The binder studied here, an antibody Fv, covers a mostly helical surface of competence protein ComFB from Spongiibacteraceae. One helix of this surface mixes acidic side chains with hydrophobic ones and lies under the heavy-chain loops. A later stretch of the target presents arginines and continues into a helix that meets the light chain.

Target sequence: MLLNEDITNFIEILVEEEFDAQGIADKHDTEYVQDLFCITLNQLPPHYVRSTIDVRINLTPEHRGELAQKITTAMNMGHEILHANRRGTVRNN

Starting design: VH: EVQLVQSGAEVKKPGESLKISCKGSGYRFTRYWIGWVRQMPGKGLEWMGDIDPKSGSAYYSEKFKVQVTISADKSISTAYLQWSSLKASDTAMYYCARLAKFATPRFDYWGQGTLVTVSS VL: DIVMTQTPLSLSVTPGQPASISCRSSQSLTTSNGYSFLHWYLQKPGQSPQLLIYEGSKRFEGVPDRFSGSGSGTDFTLKISRVEAEDVGVYYCMQSWSPPFTFGQGTKVEIK

Predicted starting complex, target first:
């Protein structure tokens, strides 16, 4: 038995939904997109669920709004970190 | 590229059964729910219900709960809307749409629509 | 059920001019921290709907920046800063605060 079979971090799903909505993958190179995804997720407490559990019925609009705020804030911080790193002189620094 | 491709137009008589399909591609089908939206001729949009293709759990508008069945077959990335006994009042355009399901629910990509005509 | 009311129901606009569409809900759609369960769709003639604005003010990927959304609570507005011929169609607001998800009646935008 694999312990991680049919287990998902539903925070990862929410972040993917926002990346799709903003078109992040179309606006940036692959390394930037993957770095942003990692930086964003590492700022967010995970919420692991089994695939058969319907978390939709347990999420109130207020809870969904709290999650949306945390995700937006985490993505903005991730952009700032990556922009600062990429603005530096690239050659012999 | 995300695409939802629906089955073709249908012409039916009252009392007949019907099952229309919506096939998703360009994304992981089980990561998003699929919703069904009705548009009666010359009218606006009505949410009918949605389905989680991973679990197969369907959720219905009270208005449509008895009238239709929503299902999915994740092995072929397809959702279905079906009637056991059509009425003339079921004549409409039916859209499937991909539902971003957890943050603020919203339909981000839509199928081309399936026109269902029910007449005696 | 949450009732969504759009005004105007029809709008005729000279190309290049701004357009504004109002959507009002029968109850608040905005969380205490400012997130709105209100989305805008465009249905061009003969086409399926497409998402324009989500969460009241965010543009979906690929939507031109001439489209903007604003508002909170029960009152929301979609603005087109300069209407182009391709913007013709019916605009719908939709709430997703609670099932059943409901749409406004639609606002038909035409070029005059």
């Amino acid at each position: 038995m694999l312990l991680n079979e049919d287990i998902t971090n539903f925070i990862e799903i929410l972040v993917e939904e926002e990346f799709d909505a903003q078109g992040i993958a179309d606006k940036h190179d692959t390394e930037y997109v993957q770095d942003l995804f990692c930086i964003t997720l590492n700022q967010l407490p995970p919420h692991y669920v089994r695939s058969t559990i319907d978390v939709r019925i347990n999420l109130t609009p207020e809870h969904r709004g709290e999650l949306a705020q945390k995700i937006t804030t985490a993505m903005n911080m991730g952009h700032e970190i990556l922009h600062a790193n990429r603005r530096g002189t690239v050659r012999n620094n | 590229e995300v695409q939802l491709v629906q089955s073709g137009a249908e012409v039916k008589k009252p009392g007949e059964s019907l099952k229309i399909s919506c096939k998703g591609s360009g994304y992981r089908f089980t990561r998003y729910w699929i919703g069904w939206v009705r548009q009666m001729p010359g009218k606006g949009l009505e949410w009918m219900g949605d389905i989680d293709p991973k679990s197969g759990s369907a959720y219905y508008s009270e208005k449509f709960k008895v009238q239709v069945t929503i299902s999915a077959d994740k092995s072929i990335s397809t959702a279905y809307l079906q009637w056991s006994s059509l009425k003339a009042s079921d004549t409409a355009m039916y859209y499937c749409a991909r539902l971003a399901k957890f943050a603020t629910p919203r339909f981000d990509y839509w199928g081309q629509g399936t026109l269902v005509t029910v007449s005696s | 059920d949450i009732v969504m009311t759009q005004t105007p129901l029809s709008l005729s606009v000279t190309p290049g001019q701004p357009a504004s569409i109002s959507c009002r809900s029968s109850q608040s759609l905005t969380t205490s921290n400012g997130y709105s369960f209100l989305h805008w769709y465009l249905q061009k003639p003969g086409q399926s709907p497409q998402l324009l604005i989500y969460e009241g003010s965010k543009r979906f990927e690929g939507v031109p920046d001439r489209f903007s959304g604003s508002g909170s609570g029960t009152d929301f507005t979609l603005k087109i800063s300069r209407v182009e011929a391709e913007d013709v169609g019916v605009y719908y607001c939709m709430q997703s605060w609670s099932p059943p998800f409901t749409f406004g009646q639609g606002t038909k935008v035409e070029i005059k």

Residues are numbered sequentially along each chain, not by an antibody numbering scheme. All structures and binding effects are computed rather than measured, so they may be mistaken.

## Design 1: light-chain Y35→Q

If the binder is given light-chain Y35→Q, it is predicted to bind the target worse than the starting design. In CDR-L1, the tyrosine lies against target G65, A68 and Q69 and hydrogen bonds to the Q69 backbone. Glutamine keeps only the contact with G65. Small residues such as glycine and alanine leave a flat patch on a helix, which a ring probably covers better than a flexible side chain can.

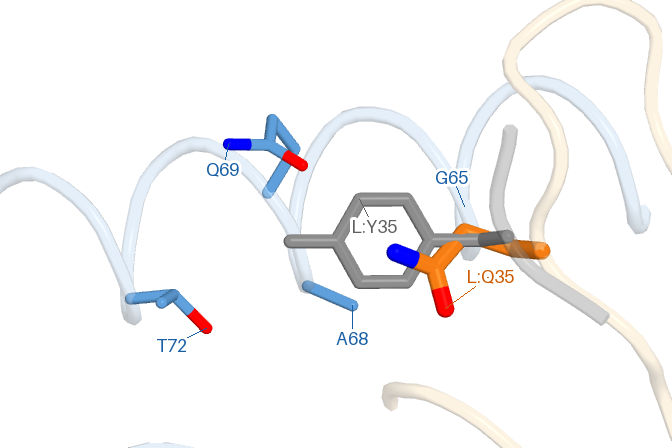
Light-chain Y35→Q, with the old side chain in gray, the new one in orange, and target G65, A68, Q69 and T72 in blue. Only one of the repeated predictions is pictured each time, with dashes for its possible hydrogen bonds; the text follows the consensus of the predictions, so the two can differ.

## Design 2: heavy-chain Y59→R

All told, the heavy-chain Y59→R variant is predicted to bind no differently from the starting design. Neither side chain at this CDR-H2 position makes a lasting target contact. The salt bridge between heavy-chain D50 and target R56 disappears, apparently at little net cost. Tyrosine stays.

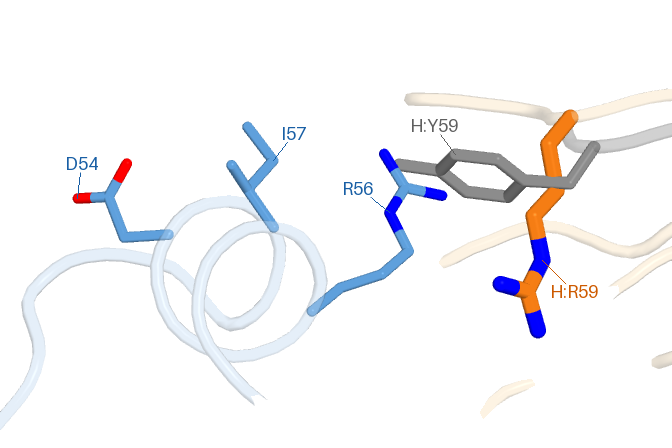
Heavy-chain Y59→R, with target D54, R56 and I57.

## Design 3: heavy-chain W33→I

With heavy-chain W33→I, the binder is a stronger predicted hit than the starting design. Both side chains rest against target R56 from CDR-H1. Elsewhere, heavy-chain S55 gains contact with target T52, and heavy-chain A103 replaces A100 against target E17. The smaller residue may let neighboring loops settle more comfortably. This becomes the best design so far.

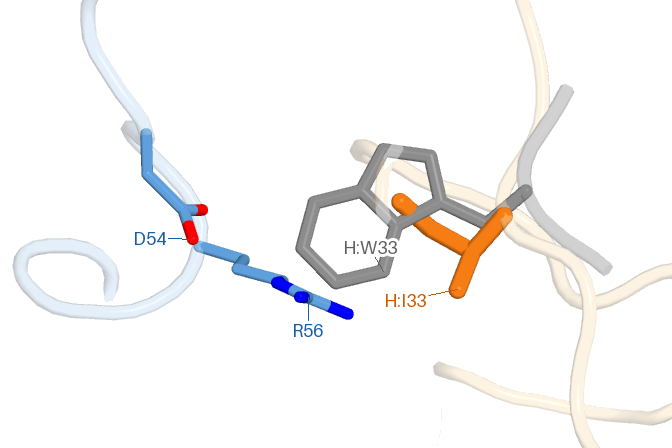
Heavy-chain W33→I, with target D54 and R56.

## Design 4: light-chain S32→N

Given light-chain S32→N, the binder is expected to bind about as well as the best design so far. This CDR-L1 residue keeps its backbone hydrogen bond to target E62, while its side chain trades a hydrogen bond for packing against the same glutamate. Heavy-chain contacts from K54 to target S51 and from K101 to target R64 lapse without evident penalty. Serine is retained.

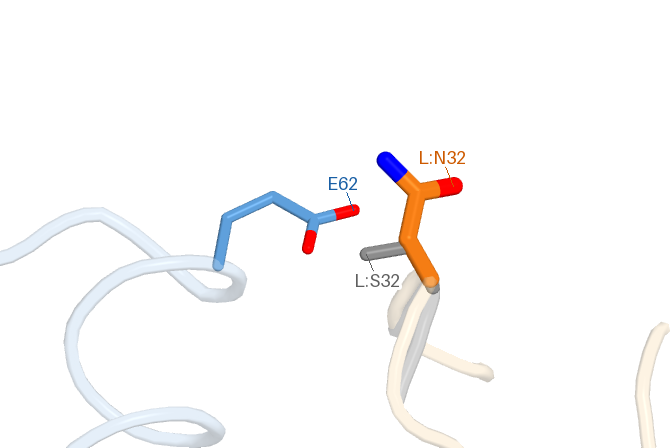
Light-chain S32→N, with target E62.

## Design 5: heavy-chain I51→V

Overall, the heavy-chain I51→V variant has about the same computed binding as the best design so far. Neither residue at this CDR-H2 position engages the target consistently. Both are branched and hydrophobic, so the loop probably changes little. The substitution is not carried forward.

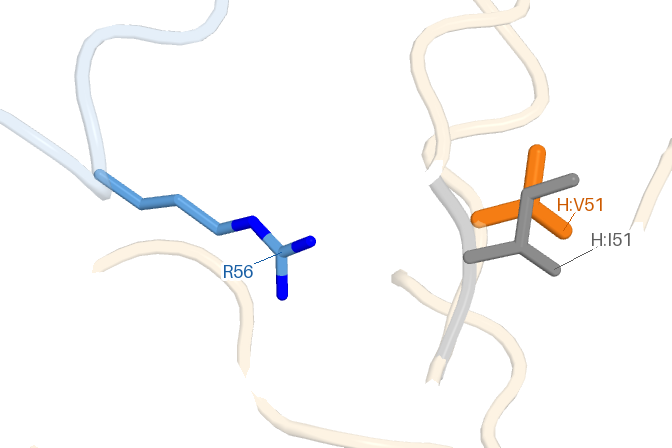
Heavy-chain I51→V, with target R56.

## Design 6: heavy-chain I33→Y

The binder with heavy-chain I33→Y is predicted to be comparable to the best design so far. Tyrosine leans on target R56 just as isoleucine does. The position therefore accepts an aromatic ring, which suggests that tryptophan's drawback is its particular size or shape. Isoleucine stays.

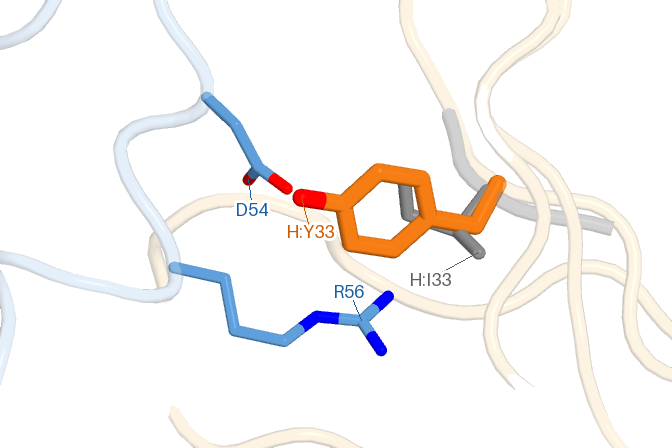
Heavy-chain I33→Y, with target D54 and R56.

## Design 7: light-chain T31→V

If the binder receives light-chain T31→V, it is expected to bind no differently from the best design so far. Valine has nearly the shape of threonine and sits against the same target residues, P61 and E62, so the hydroxyl seems dispensable. Nearby in CDR-L1, N33 gains packing with target Q69 and Y35 a hydrogen bond to the backbone of target A68, without a net benefit. Threonine is kept.

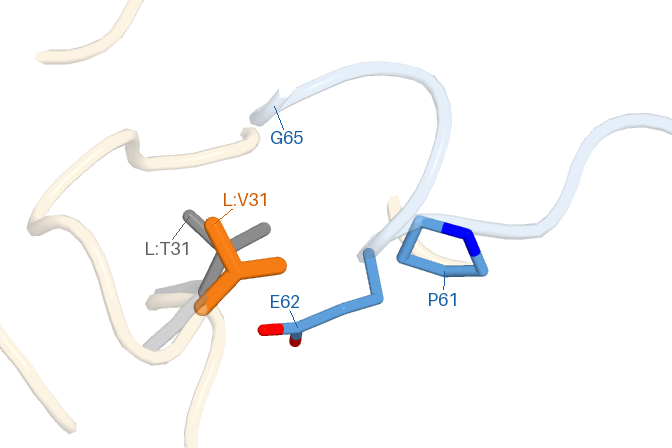
Light-chain T31→V, with target P61, E62 and G65.

## Design 8: heavy-chain Y32→E

All told, the heavy-chain Y32→E variant is expected to bind more weakly than the best design so far. The CDR-H1 tyrosine touches target E17 and hydrogen bonds to target D20. Glutamate still touches E17, but loses that hydrogen bond and brings a negative charge up to an acidic helix. Repulsion is a plausible cause, although other heavy-chain contacts also shift around target S51 and T52.

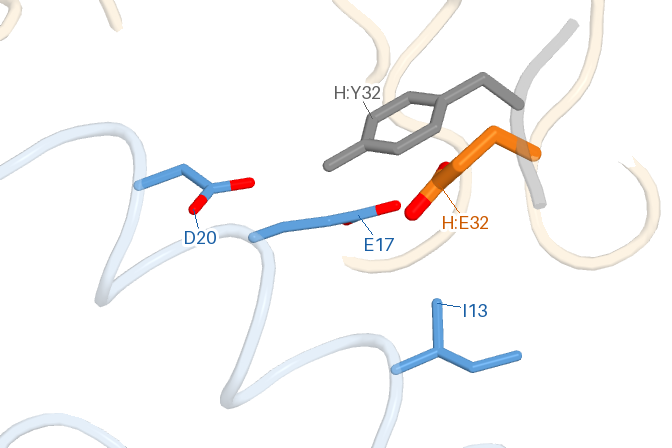
Heavy-chain Y32→E, with target I13, E17 and D20.

## Design 9: light-chain N33→Y

With light-chain N33→Y, the binder is a weaker predicted hit than the best design so far. The CDR-L1 asparagine hydrogen bonds to target Q69 and to the backbone of target G65. Tyrosine replaces those bonds with packing against target E66 and Q69, while heavy-chain S55 and K101 lose contact with target T52 and R64, respectively. A compact amide seems to suit this spot better than a large ring.

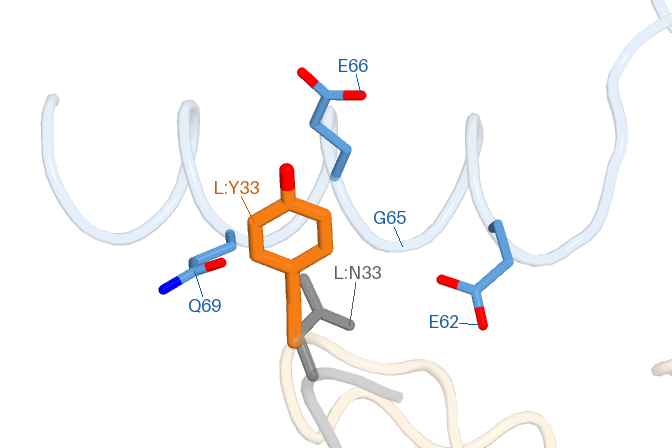
Light-chain N33→Y, with target E62, G65, E66 and Q69.

## Design 10: light-chain P100→S

If the binder is given light-chain P100→S, it is predicted to bind better than the best design so far. Neither residue at this CDR-L3 position holds a target contact, so the effect appears indirect. Target R56 gains a hydrogen bond from the backbone of light-chain P99, along with packing from light-chain F101 and heavy-chain D50. Removing the second of two consecutive prolines may free the loop to close around the arginine. Serine is carried forward alongside heavy-chain I33.

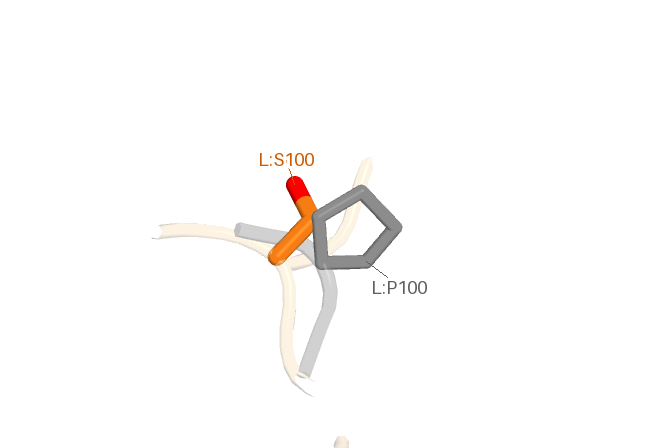
Light-chain P100→S, with the old binder superimposed on the new pose and no target residue near enough to be drawn.

## Design 11: light-chain P99→I

On balance, the light-chain P99→I variant is predicted to bind more weakly than the best design so far. This CDR-L3 proline sits against target I57, and its backbone hydrogen bonds to target R56. Isoleucine maintains neither contact, and heavy-chain D50 also stops packing against R56. Unlike the proline just replaced, this one may hold the loop in a useful shape.

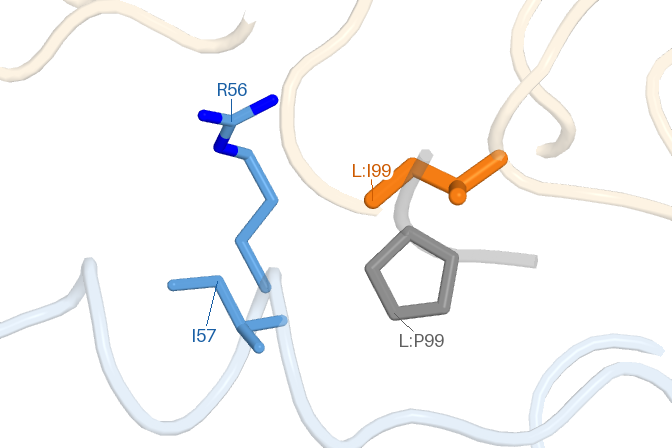
Light-chain P99→I, with target R56 and I57.

## Design 12: heavy-chain F102→H

The binder with heavy-chain F102→H is modelled as a weaker hit than the best design so far. From CDR-H3, phenylalanine rests on target L14 and makes a backbone hydrogen bond to target E17. Histidine keeps that bond and adds others to target E18 and R64, but leaves L14. Hydrogen bonds from heavy-chain Y32 to target D20 and from light-chain N33 to target Q69 also go. The new polar contacts apparently cannot make up for these losses, of which the hydrophobic contact is the most direct.

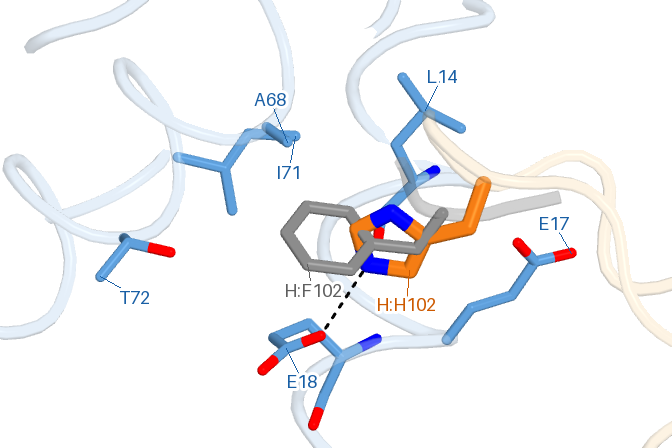
Heavy-chain F102→H, with target L14, E17, E18, A68, I71 and T72.

## Design 13: heavy-chain R31→Y

Given heavy-chain R31→Y, the binder is expected to bind worse than the best design so far. The CDR-H1 arginine touches target I13 and forms a salt bridge with target E16. Tyrosine touches target T8 and I13 but has no charge to offer, and heavy-chain Y32 loses its bond to target D20. New salt bridges from heavy-chain R28 to target E12 and from heavy-chain K74 to target D6 do not compensate, suggesting that positive charge is especially well placed at position 31.

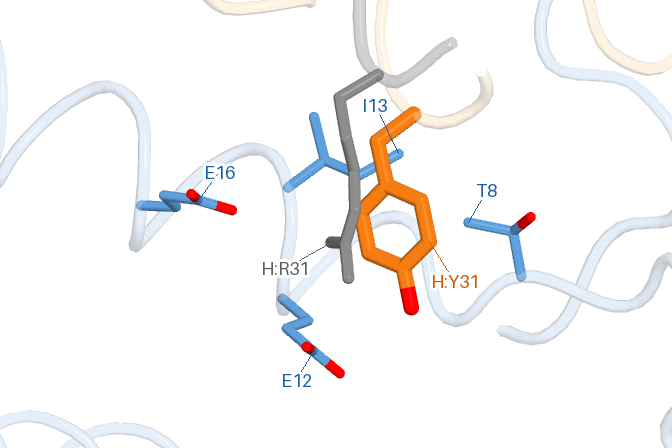
Heavy-chain R31→Y, with target T8, E12, I13 and E16.

## Design 14: light-chain P99→E

All told, the light-chain P99→E variant is computed to bind more weakly than the best design so far. Glutamate preserves both the backbone hydrogen bond to target R56 and the packing against target I57, so the contacts do not explain the result. Since hydrophobic and charged replacements both fall short, proline's constrained backbone may be what matters.

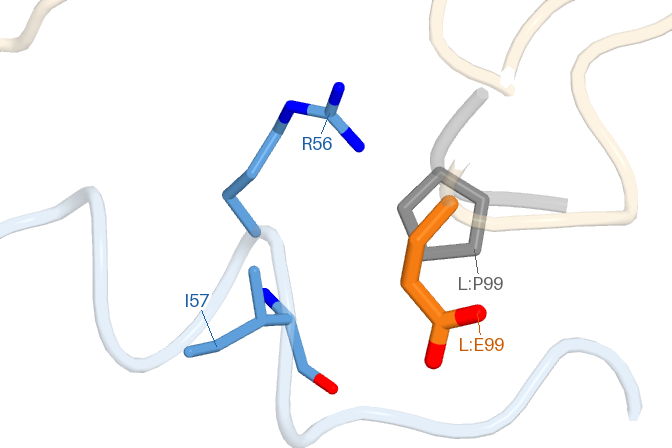
Light-chain P99→E, with target R56 and I57.

## Design 15: heavy-chain K101→L

With heavy-chain K101→L, the binder is a far stronger predicted hit than the best design so far. The CDR-H3 lysine engages target E17 and R64 only through its backbone. Leucine keeps the bond to E17, gives up the one to R64, and sets its side chain against target F10. Heavy-chain I33 and F102 gain packing with target T52 and E17, respectively, while heavy-chain R31 and D50 and light-chain Y35 lose some.

The likely lesson is that this part of the target is hydrophobic despite its acidic surroundings. Leucine can cover it without the cost of taking a charge out of water. The substitution is carried forward.

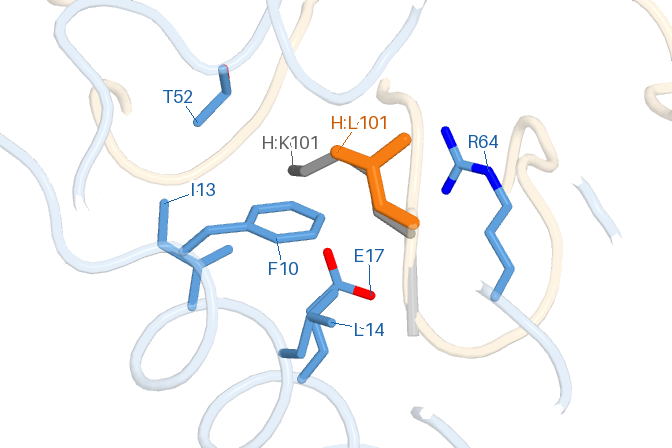
Heavy-chain K101→L, with target F10, I13, L14, E17, T52 and R64.

## Design 16: heavy-chain Y59→E

If the binder receives heavy-chain Y59→E, it is expected to bind much like the best design so far. By now the tyrosine lies against target I53, R56 and I57. Glutamate keeps contact with the isoleucines, and heavy-chain D50 picks up packing against R56. The position has tolerated either charge, though in different backgrounds. Tyrosine stays.

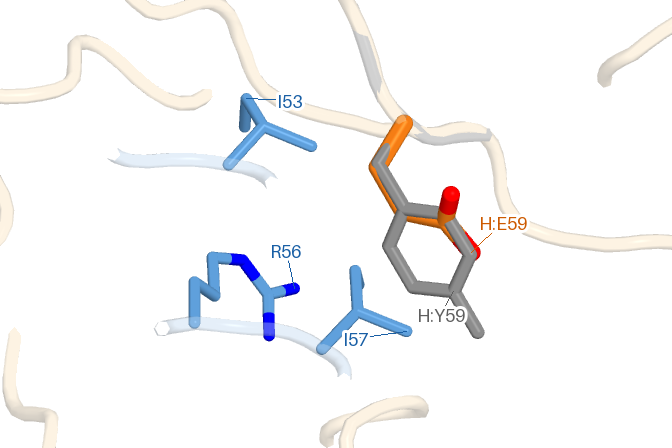
Heavy-chain Y59→E, with target I53, R56 and I57.

## Design 17: heavy-chain I33→W

Overall, the heavy-chain I33→W variant is predicted to bind far more weakly than the best design so far. Tryptophan touches target T52, I53 and R56, as isoleucine does. However, heavy-chain D52 loses its hydrogen bonds to target S51 and T52, and heavy-chain R28 its salt bridge with target E16, while heavy-chain L101 gains a backbone bond to target R64. The bulky double ring probably displaces its neighbors. The gap is larger than in design 3, so the cost of a side chain seems to depend on the interface around it.

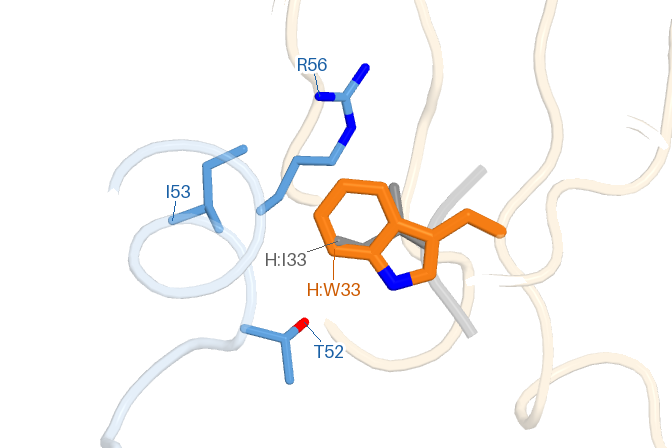
Heavy-chain I33→W, with target T52, I53 and R56.

## The resulting binder

The best design overall is design 15, which combines heavy-chain W33→I/K101→L with light-chain P100→S. It is predicted to bind far better than the starting design, and its interface is modelled with confidence.

Final design: VH: EVQLVQSGAEVKKPGESLKISCKGSGYRFTRYIIGWVRQMPGKGLEWMGDIDPKSGSAYYSEKFKVQVTISADKSISTAYLQWSSLKASDTAMYYCARLALFATPRFDYWGQGTLVTVSS VL: DIVMTQTPLSLSVTPGQPASISCRSSQSLTTSNGYSFLHWYLQKPGQSPQLLIYEGSKRFEGVPDRFSGSGSGTDFTLKISRVEAEDVGVYYCMQSWSPSFTFGQGTKVEIK

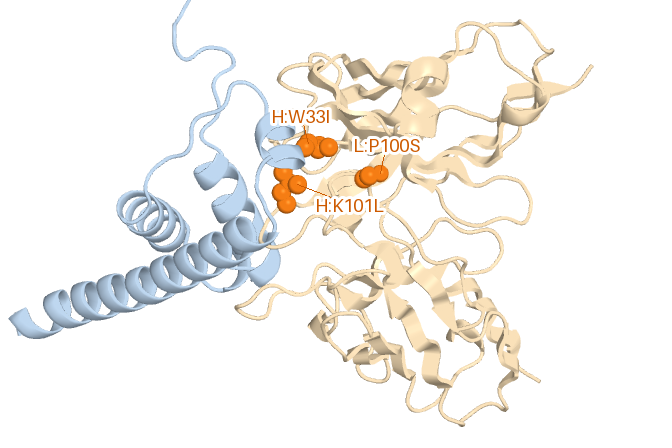
The final complex, with the target in pale blue, the binder in pale orange, and side chains that differ from the start as orange spheres.

## What this target wants

The predictions favor hydrophobic side chains in CDR-H3, with heavy-chain L101 against target F10 and heavy-chain F102 against target L14, A68 and I71. Along the acidic helix, they favor a positive charge at heavy-chain 31, which ends up paired with target E12 and E16, and an uncharged tyrosine at heavy-chain 32.

Around target R56, they favor isoleucine at heavy-chain 33, with tyrosine comparable where tested, and a CDR-L3 with proline at light-chain 99 followed by serine. Near target G65, they favor the hydrogen-bonding amide of light-chain N33 and the flat ring of light-chain Y35. Heavy-chain 51 and 59 and light-chain 31 and 32 tolerate the substitutions tried.

The predictions argue against lysine at heavy-chain 101, histidine at heavy-chain 102, tryptophan at heavy-chain 33, and negative charge beside target E17. They also discourage replacing light-chain P99, or trading the polar contacts of heavy-chain R31 or light-chain N33 for the packing of a ring.